Mutating a minibinder against flagellar FliJ

A lone phenylalanine sits amid the largely helical binding site on this target, the flagellar protein FliJ from Bdellovibrionota, with two arginines close beside it. The binder was a 94-residue helical miniprotein. All structures and outcomes below were predicted by computation, and none was checked at the bench.

Target sequence: MKKFRFRLQRVLDYRKLVKDERKRELLLANHKLRQVQKSLEDLQSAEQANLLQQEQVISAAQVYLKERFAERLQAMIVAQRLALIEAEKLLDQARDAYIEAAKDAQALETLRERKLEEYKQYLLAEDQKFLDELATQKGNTFEGKNHV

Starting binder: MDKKEELKEFLEETEARLNALIEIQIERLKRGASEEDVKEAMKEEKELFRAMLRAFANQNPDFSEEEAEKVVDKLFKGLREKFERLLKEYREKR

Predicted complex (target, then binder):
């Protein structure tokens, strides 16, 4: 039998929904950052491997193709370095947004916990009042229970 | 440049590079390289191309990593088929 009702429960529920949304955005931002980090690492390894191949004796046409490939590889590395910077900025923004949403939800949760404790104390006081009234009406003493 | 045109240009450049790679590997066999050396070189080229195509997918949301892996597998299947054909032609001209 629960008579407790928190007057701001709908606001708390909304703040929890916002918090959950910010957490999902944070997880996506972190995943994107890891994808870009892995991609850049792979490209840098590929650049080193391609440079080592430049020592082979090859035709003039093959030299042209090798140089063209190296130019594209370097352009991709530059693009991924820029993408890394952007992914780091978005992660920081998502983290900050989550922290603020979590604080907002926690403030109302803390208030709800205080109101619930006040309600529990009210119920305990009402139970004690009933027991005292019962002891007075019957002439029996329930005061021996106070040692507990 | 349209991202579809950029991908097409990249794949054309990669195909030209793979054709040149096969010619280089045949010359290495003529000079006494083992088939193991050739397989390692092809594996290295596959990993290099995979890294580039994955980076392209990362930079272009309309092109997934799953599509990238299919492209890698298709091109390197074609690479192996071309290598076998050129090797057969070399052996017949000996």

That phenylalanine is the target's F69, and the arginines are R68 and R72. The binder faced them with its first two helices. Each variant was made from the working design, meaning the best one so far, and compared with it.

1. The first mutation was E to R at position 65, in binder helix 3, where the glutamate only grazed the target's Q35. It rendered the binder less sticky in the prediction and was dropped. No reliable bound structure emerged, and so faint a contact did not explain the loss.

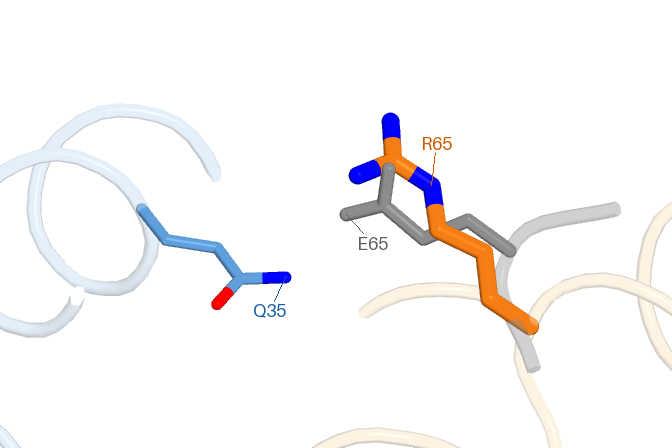
E to R at position 65 near target Q35, with the old side chain gray, the new one orange and target residues blue. Only one of the repeated predictions is pictured each time, with dashes for its possible hydrogen bonds; some don't hold up in repeat predictions, and the text doesn't count them.

2. Next came E to H at position 9, in helix 1, at the fringe of target R68 and R72. My read of the prediction: probably a loss in affinity. The model could not place this variant with confidence, so I could only guess that histidine made a poor neighbor for the arginines.

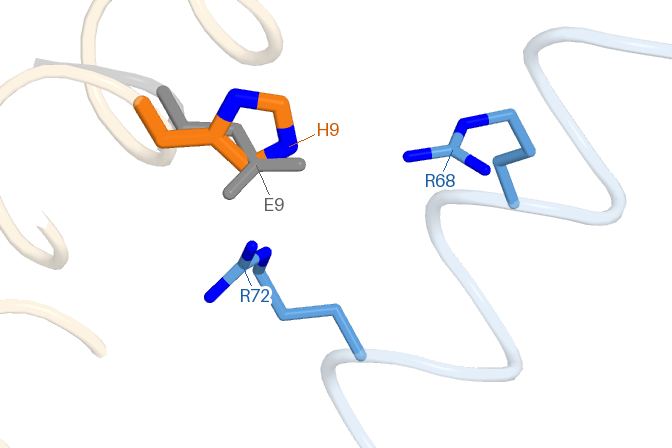
E to H at position 9, beside target R68 and R72.

3. This variant combined E to A at position 13 with A to L at position 20, both in helix 1. E13 had formed salt bridges with target R68 and R72, while A20 brushed target Q62 and L65. The model estimated that the pair diminished binding, and it found no convincing complex. Removing the arginines' charge partner was a plausible cause, though the bulkier leucine may have contributed.

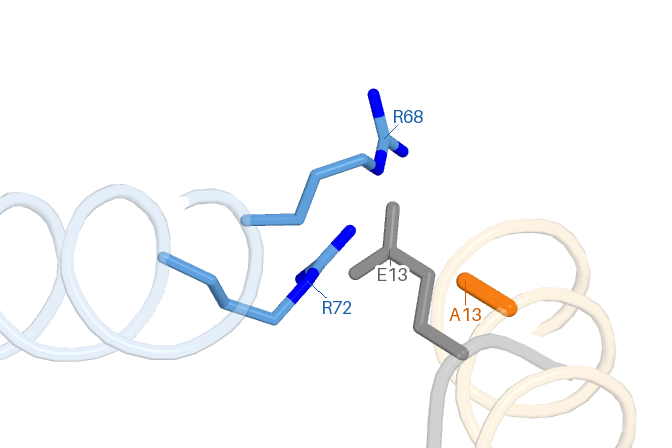
E to A at position 13, with target R68 and R72.

4. In helix 2, F to I at position 56 came with Q to A at position 59. F56 had skimmed target M76, and Q59 had lain against target Q80 and hydrogen-bonded to it. With both mutations, the binder was predicted to hold the target less firmly. Its placement was uncertain. Alanine's side chain cannot make that hydrogen bond, but neither mutation was tried alone.

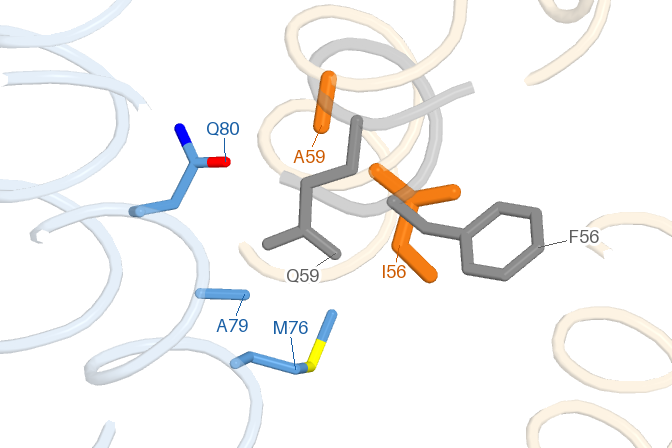
Q to A at position 59 and F to I at position 56, with target M76, A79 and Q80.

5. L to I at position 48 altered a helix 2 residue resting on target A46 and F69. With isoleucine in place, predicted binding rose, and this became the working design. I48 kept both contacts and also reached target A49 and N50. Isoleucine branches closer to the backbone than leucine, which probably fitted the same nonpolar bulk more snugly against the target's small alanines.

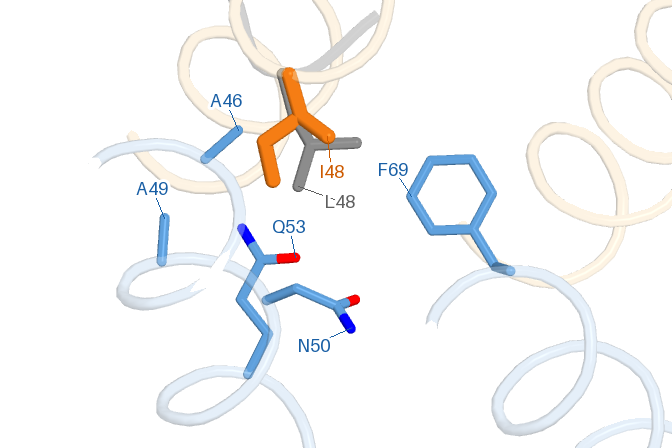
L to I at position 48, among target A46, A49, N50 and F69.

6. I to R at position 48 then replaced the side chain lying on target A46, A49, N50 and F69. Computed affinity was lower than for the working design, so I48 stayed. No trustworthy pose was found, but a long, charged side chain presumably suited this mostly nonpolar patch poorly.

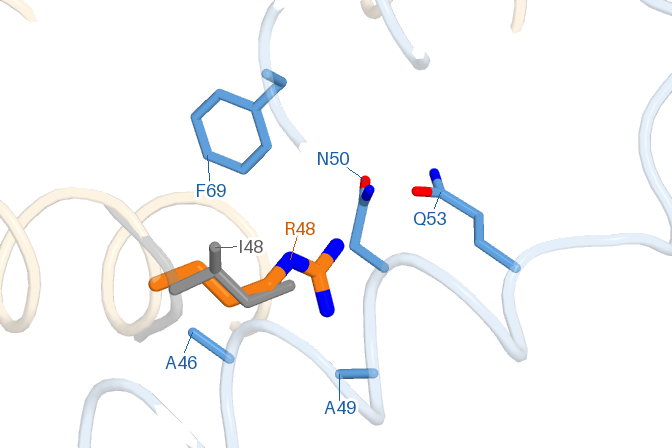
I to R at position 48, among target A46, A49, N50 and F69.

7. E to K at position 9 was paired with M to Q at position 52. E9 had scarcely reached target R72, whereas M52, in helix 2, nestled among target L43, F69, R72, L73 and M76. The pair made the modelled binder far less sticky, with no dependable pose. I suspected the cost of burying a polar amide in that greasy cluster, although lysine beside an arginine could also have hurt.

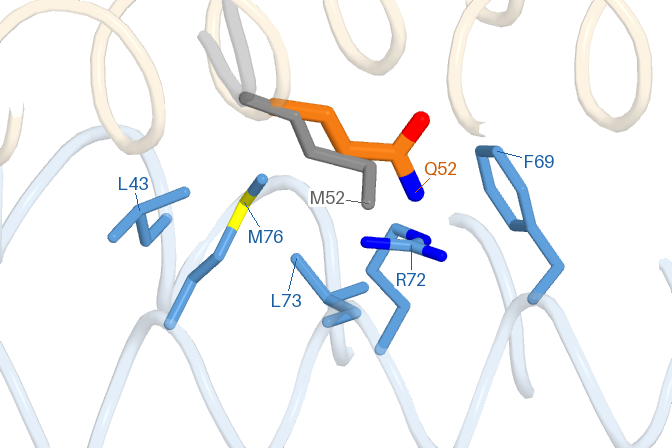
M to Q at position 52, with target L43, F69, R72, L73 and M76.

8. E to D at position 13 shortened the acid that bridged target R68 and R72. My read of the model here: probably no real difference in affinity, and E13 was retained. Aspartate made both salt bridges, though binder A55 lost contact with target Q80. The charge seemed to matter more than the reach, perhaps because arginines are flexible enough to adjust.

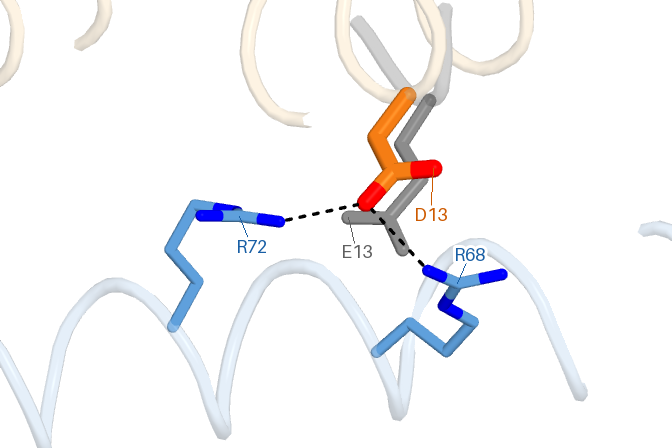
E to D at position 13, facing target R68 and R72.

9. E to F at position 13 arrived with I to L at position 48. E13 had paired with target R68 and R72, and I48 had covered target A46, A49, N50 and F69. The model estimated that binding diminished, and it left the complex unresolved. Leucine had already proved the poorer option at 48, so the cost of phenylalanine, which cannot form salt bridges, could not be separated out.

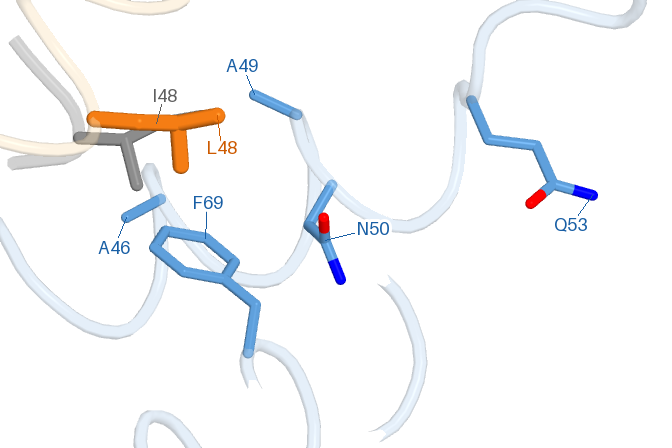
I to L at position 48, with target A46, A49, N50 and F69.

10. E to A at position 9 trimmed a side chain in marginal contact with target R72. The modelled binder held the target about as firmly, and the working design stayed as it was. A9 still grazed that arginine. The acid here looked dispensable, so lost negative charge alone probably did not explain the histidine result in variant 2.

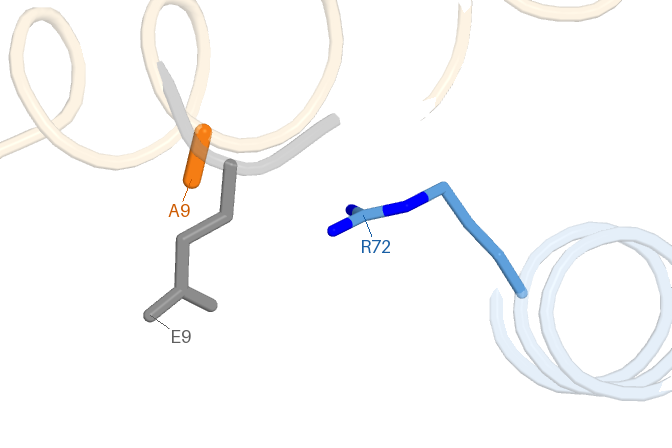
E to A at position 9, near target R72.

11. A to V at position 41 enlarged a helix 2 residue that just reached target Q53. With valine in place, computed binding rose, and the mutation was carried forward. V41 still only brushed Q53, and binder A55 lost its contact with target Q80, so the contacts offered no clear explanation.

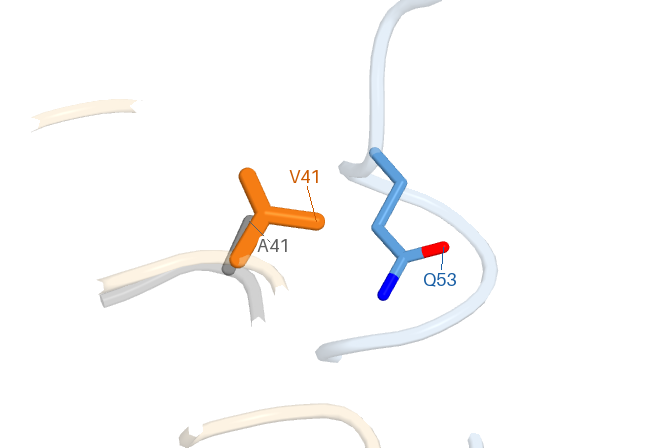
A to V at position 41, near target Q53.

12. R to V at position 17, in helix 1, replaced an arginine that hydrogen-bonded to target N50 and leaned on F69. Predicted affinity was lower than for the working design. V17 touched target L65 instead, while binder A16 lost its contact there. Binder E44 gained a hydrogen bond to target Q53, and binder E45 a salt bridge to target K66, but these apparently did not make up for the lost contacts.

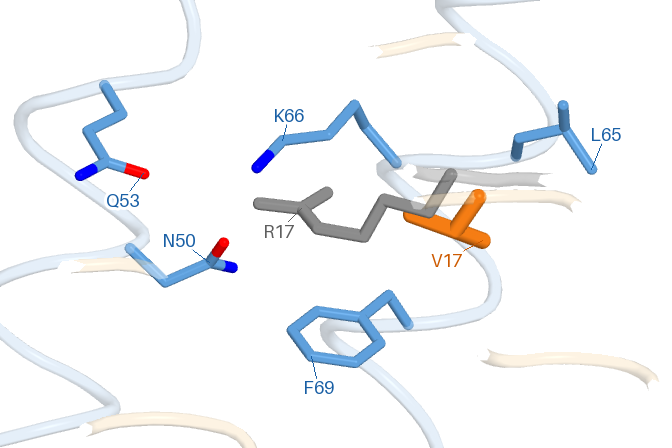
R to V at position 17, with target N50, Q53, L65, K66 and F69.

13. R to F at position 17 was combined with I to Q at position 48. Both old residues had contacted target N50 and F69, and I48 also lay on target A46 and A49. Together the mutations left the binder far less sticky in the prediction, with no credible bound arrangement. Disturbing two neighbors of F69 at once, and making one of them polar, was a likely reason.

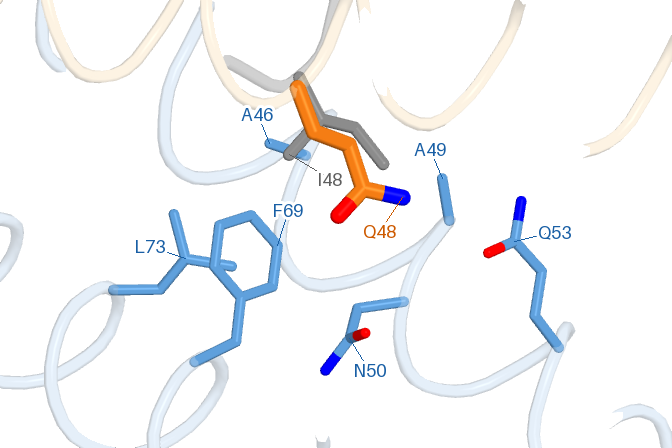
I to Q at position 48, with target A46, A49, N50, F69 and L73.

14. A to L at position 16 accompanied M to S at position 52. A16 had sat against target L65, and M52 against target F69, R72, L73 and M76. My read of this prediction: probably a large loss in affinity. There was no reliable pose to inspect. Small, polar serine could hardly fill the methionine's space, and the result echoed variant 7, though both variants carried a second mutation.

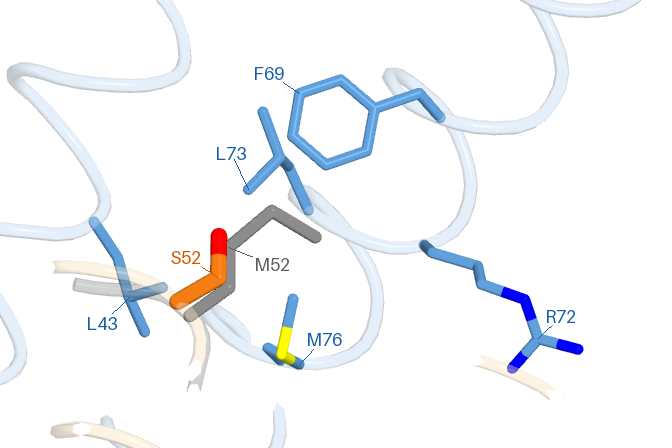
M to S at position 52, with target L43, F69, R72, L73 and M76.

15. E to M at position 9 and F to Y at position 56 changed two peripheral residues, the first near target R68 and R72, the second near target M76. The model estimated that binding was essentially unchanged, and neither mutation was kept. Both new side chains made the same glancing contacts, which suggested some freedom at these edges.

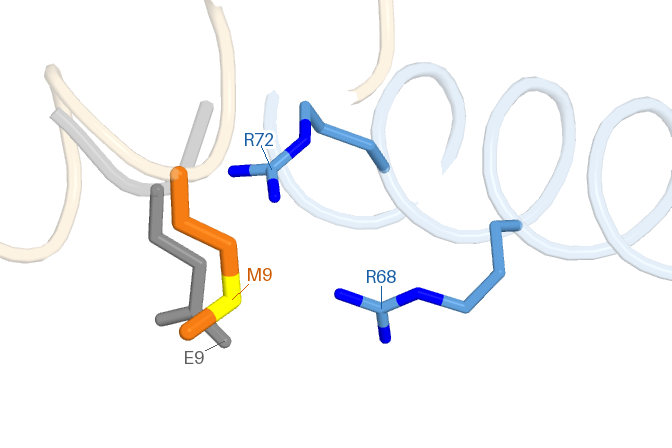
E to M at position 9, beside target R68 and R72.

16. E to R at position 13 came with A to G at position 51. E13 had bridged target R68 and R72, and A51 had rested on target D42. The binder was predicted to hold the target far less firmly, and it could not be placed reliably. Arginine probably repelled the target's arginines, while glycine may have loosened helix 2.

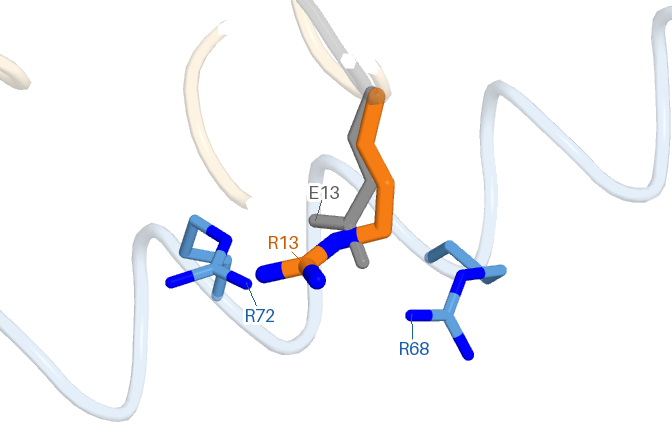
E to R at position 13, facing target R68 and R72.

17. R to H at position 17 was joined by N to V at position 58, in helix 2. R17 had engaged target N50 and F69, and N58 had hydrogen-bonded to target Q80. With these in place, predicted binding rose, and both entered the working design. H17 gave up the N50 bond but, unlike valine earlier, stayed on target F69, and it also touched K66. V58 settled against target Q35 and V36, with a backbone hydrogen bond to K32, and binder Q59 gained a hydrogen bond to the backbone of target A79. Better packing at either position could have been responsible.

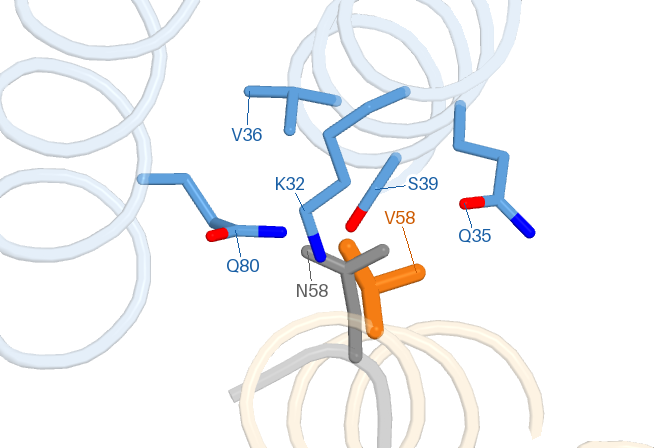
N to V at position 58, with target K32, Q35, V36, S39 and Q80.

18. F to I at position 10, in helix 1, was paired with E to T at position 44, in helix 2. F10 had lain on target R72 and M76, and E44 on target A49. Computed affinity was higher than for the working design, and both mutations were kept. I10 retained the same partners, while T44 met target Q53. Binder E13 now packed against both target arginines and binder T14 against target F69, although binder R31 and M52 lost touch with target V57 and R72, respectively. The smaller side chains may have let the helices settle together, but their shares were not separated.

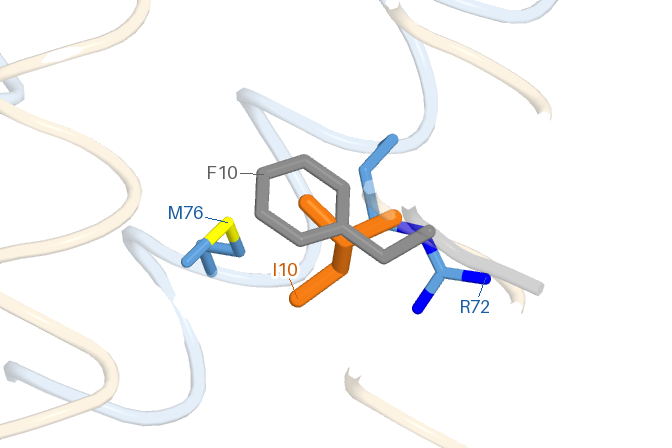
F to I at position 10, with target R72 and M76.

Variant 18 was the best design overall, with a confidently modelled interface and predicted binding far better than at the start. Its accumulated mutations gave it I10, H17, V41, T44, I48 and V58.

Final binder: MDKKEELKEILEETEAHLNALIEIQIERLKRGASEEDVKEVMKTEKEIFRAMLRAFAVQNPDFSEEEAEKVVDKLFKGLREKFERLLKEYREKR

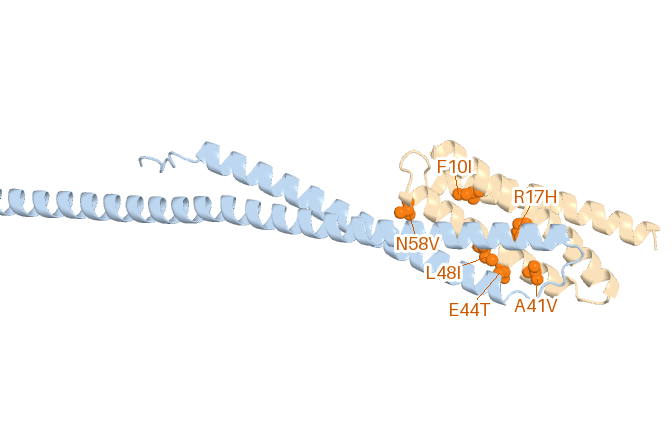
The whole final complex, with the target pale blue, the binder pale orange and side chains that differ from the start as orange spheres.

For a binder to this target, the predictions favored nonpolar packing around target F69. Binder position 48 did best with isoleucine, ahead of leucine and arginine, and methionine at 52 covered target F69, L73 and M76. At binder position 17, arginine and histidine both reached F69, whereas valine did not. Position 13 appeared to need an acid, E or D, opposite target R68 and R72.

Around that core, the favored design had Q59 hydrogen-bonded to target Q80, along with compact, branched side chains at 10, 41, 44 and 58. Of those four, only V41 was tested alone. Binder position 9 accepted alanine or methionine, even though its glutamate formed a salt bridge with target R72 in the final model.

The predictions argued against histidine at binder position 9, valine at 17, and arginine at 48 or 65. On the evidence of paired mutations, they also disfavored giving up the acid at 13 or putting a polar side chain at 48 or 52.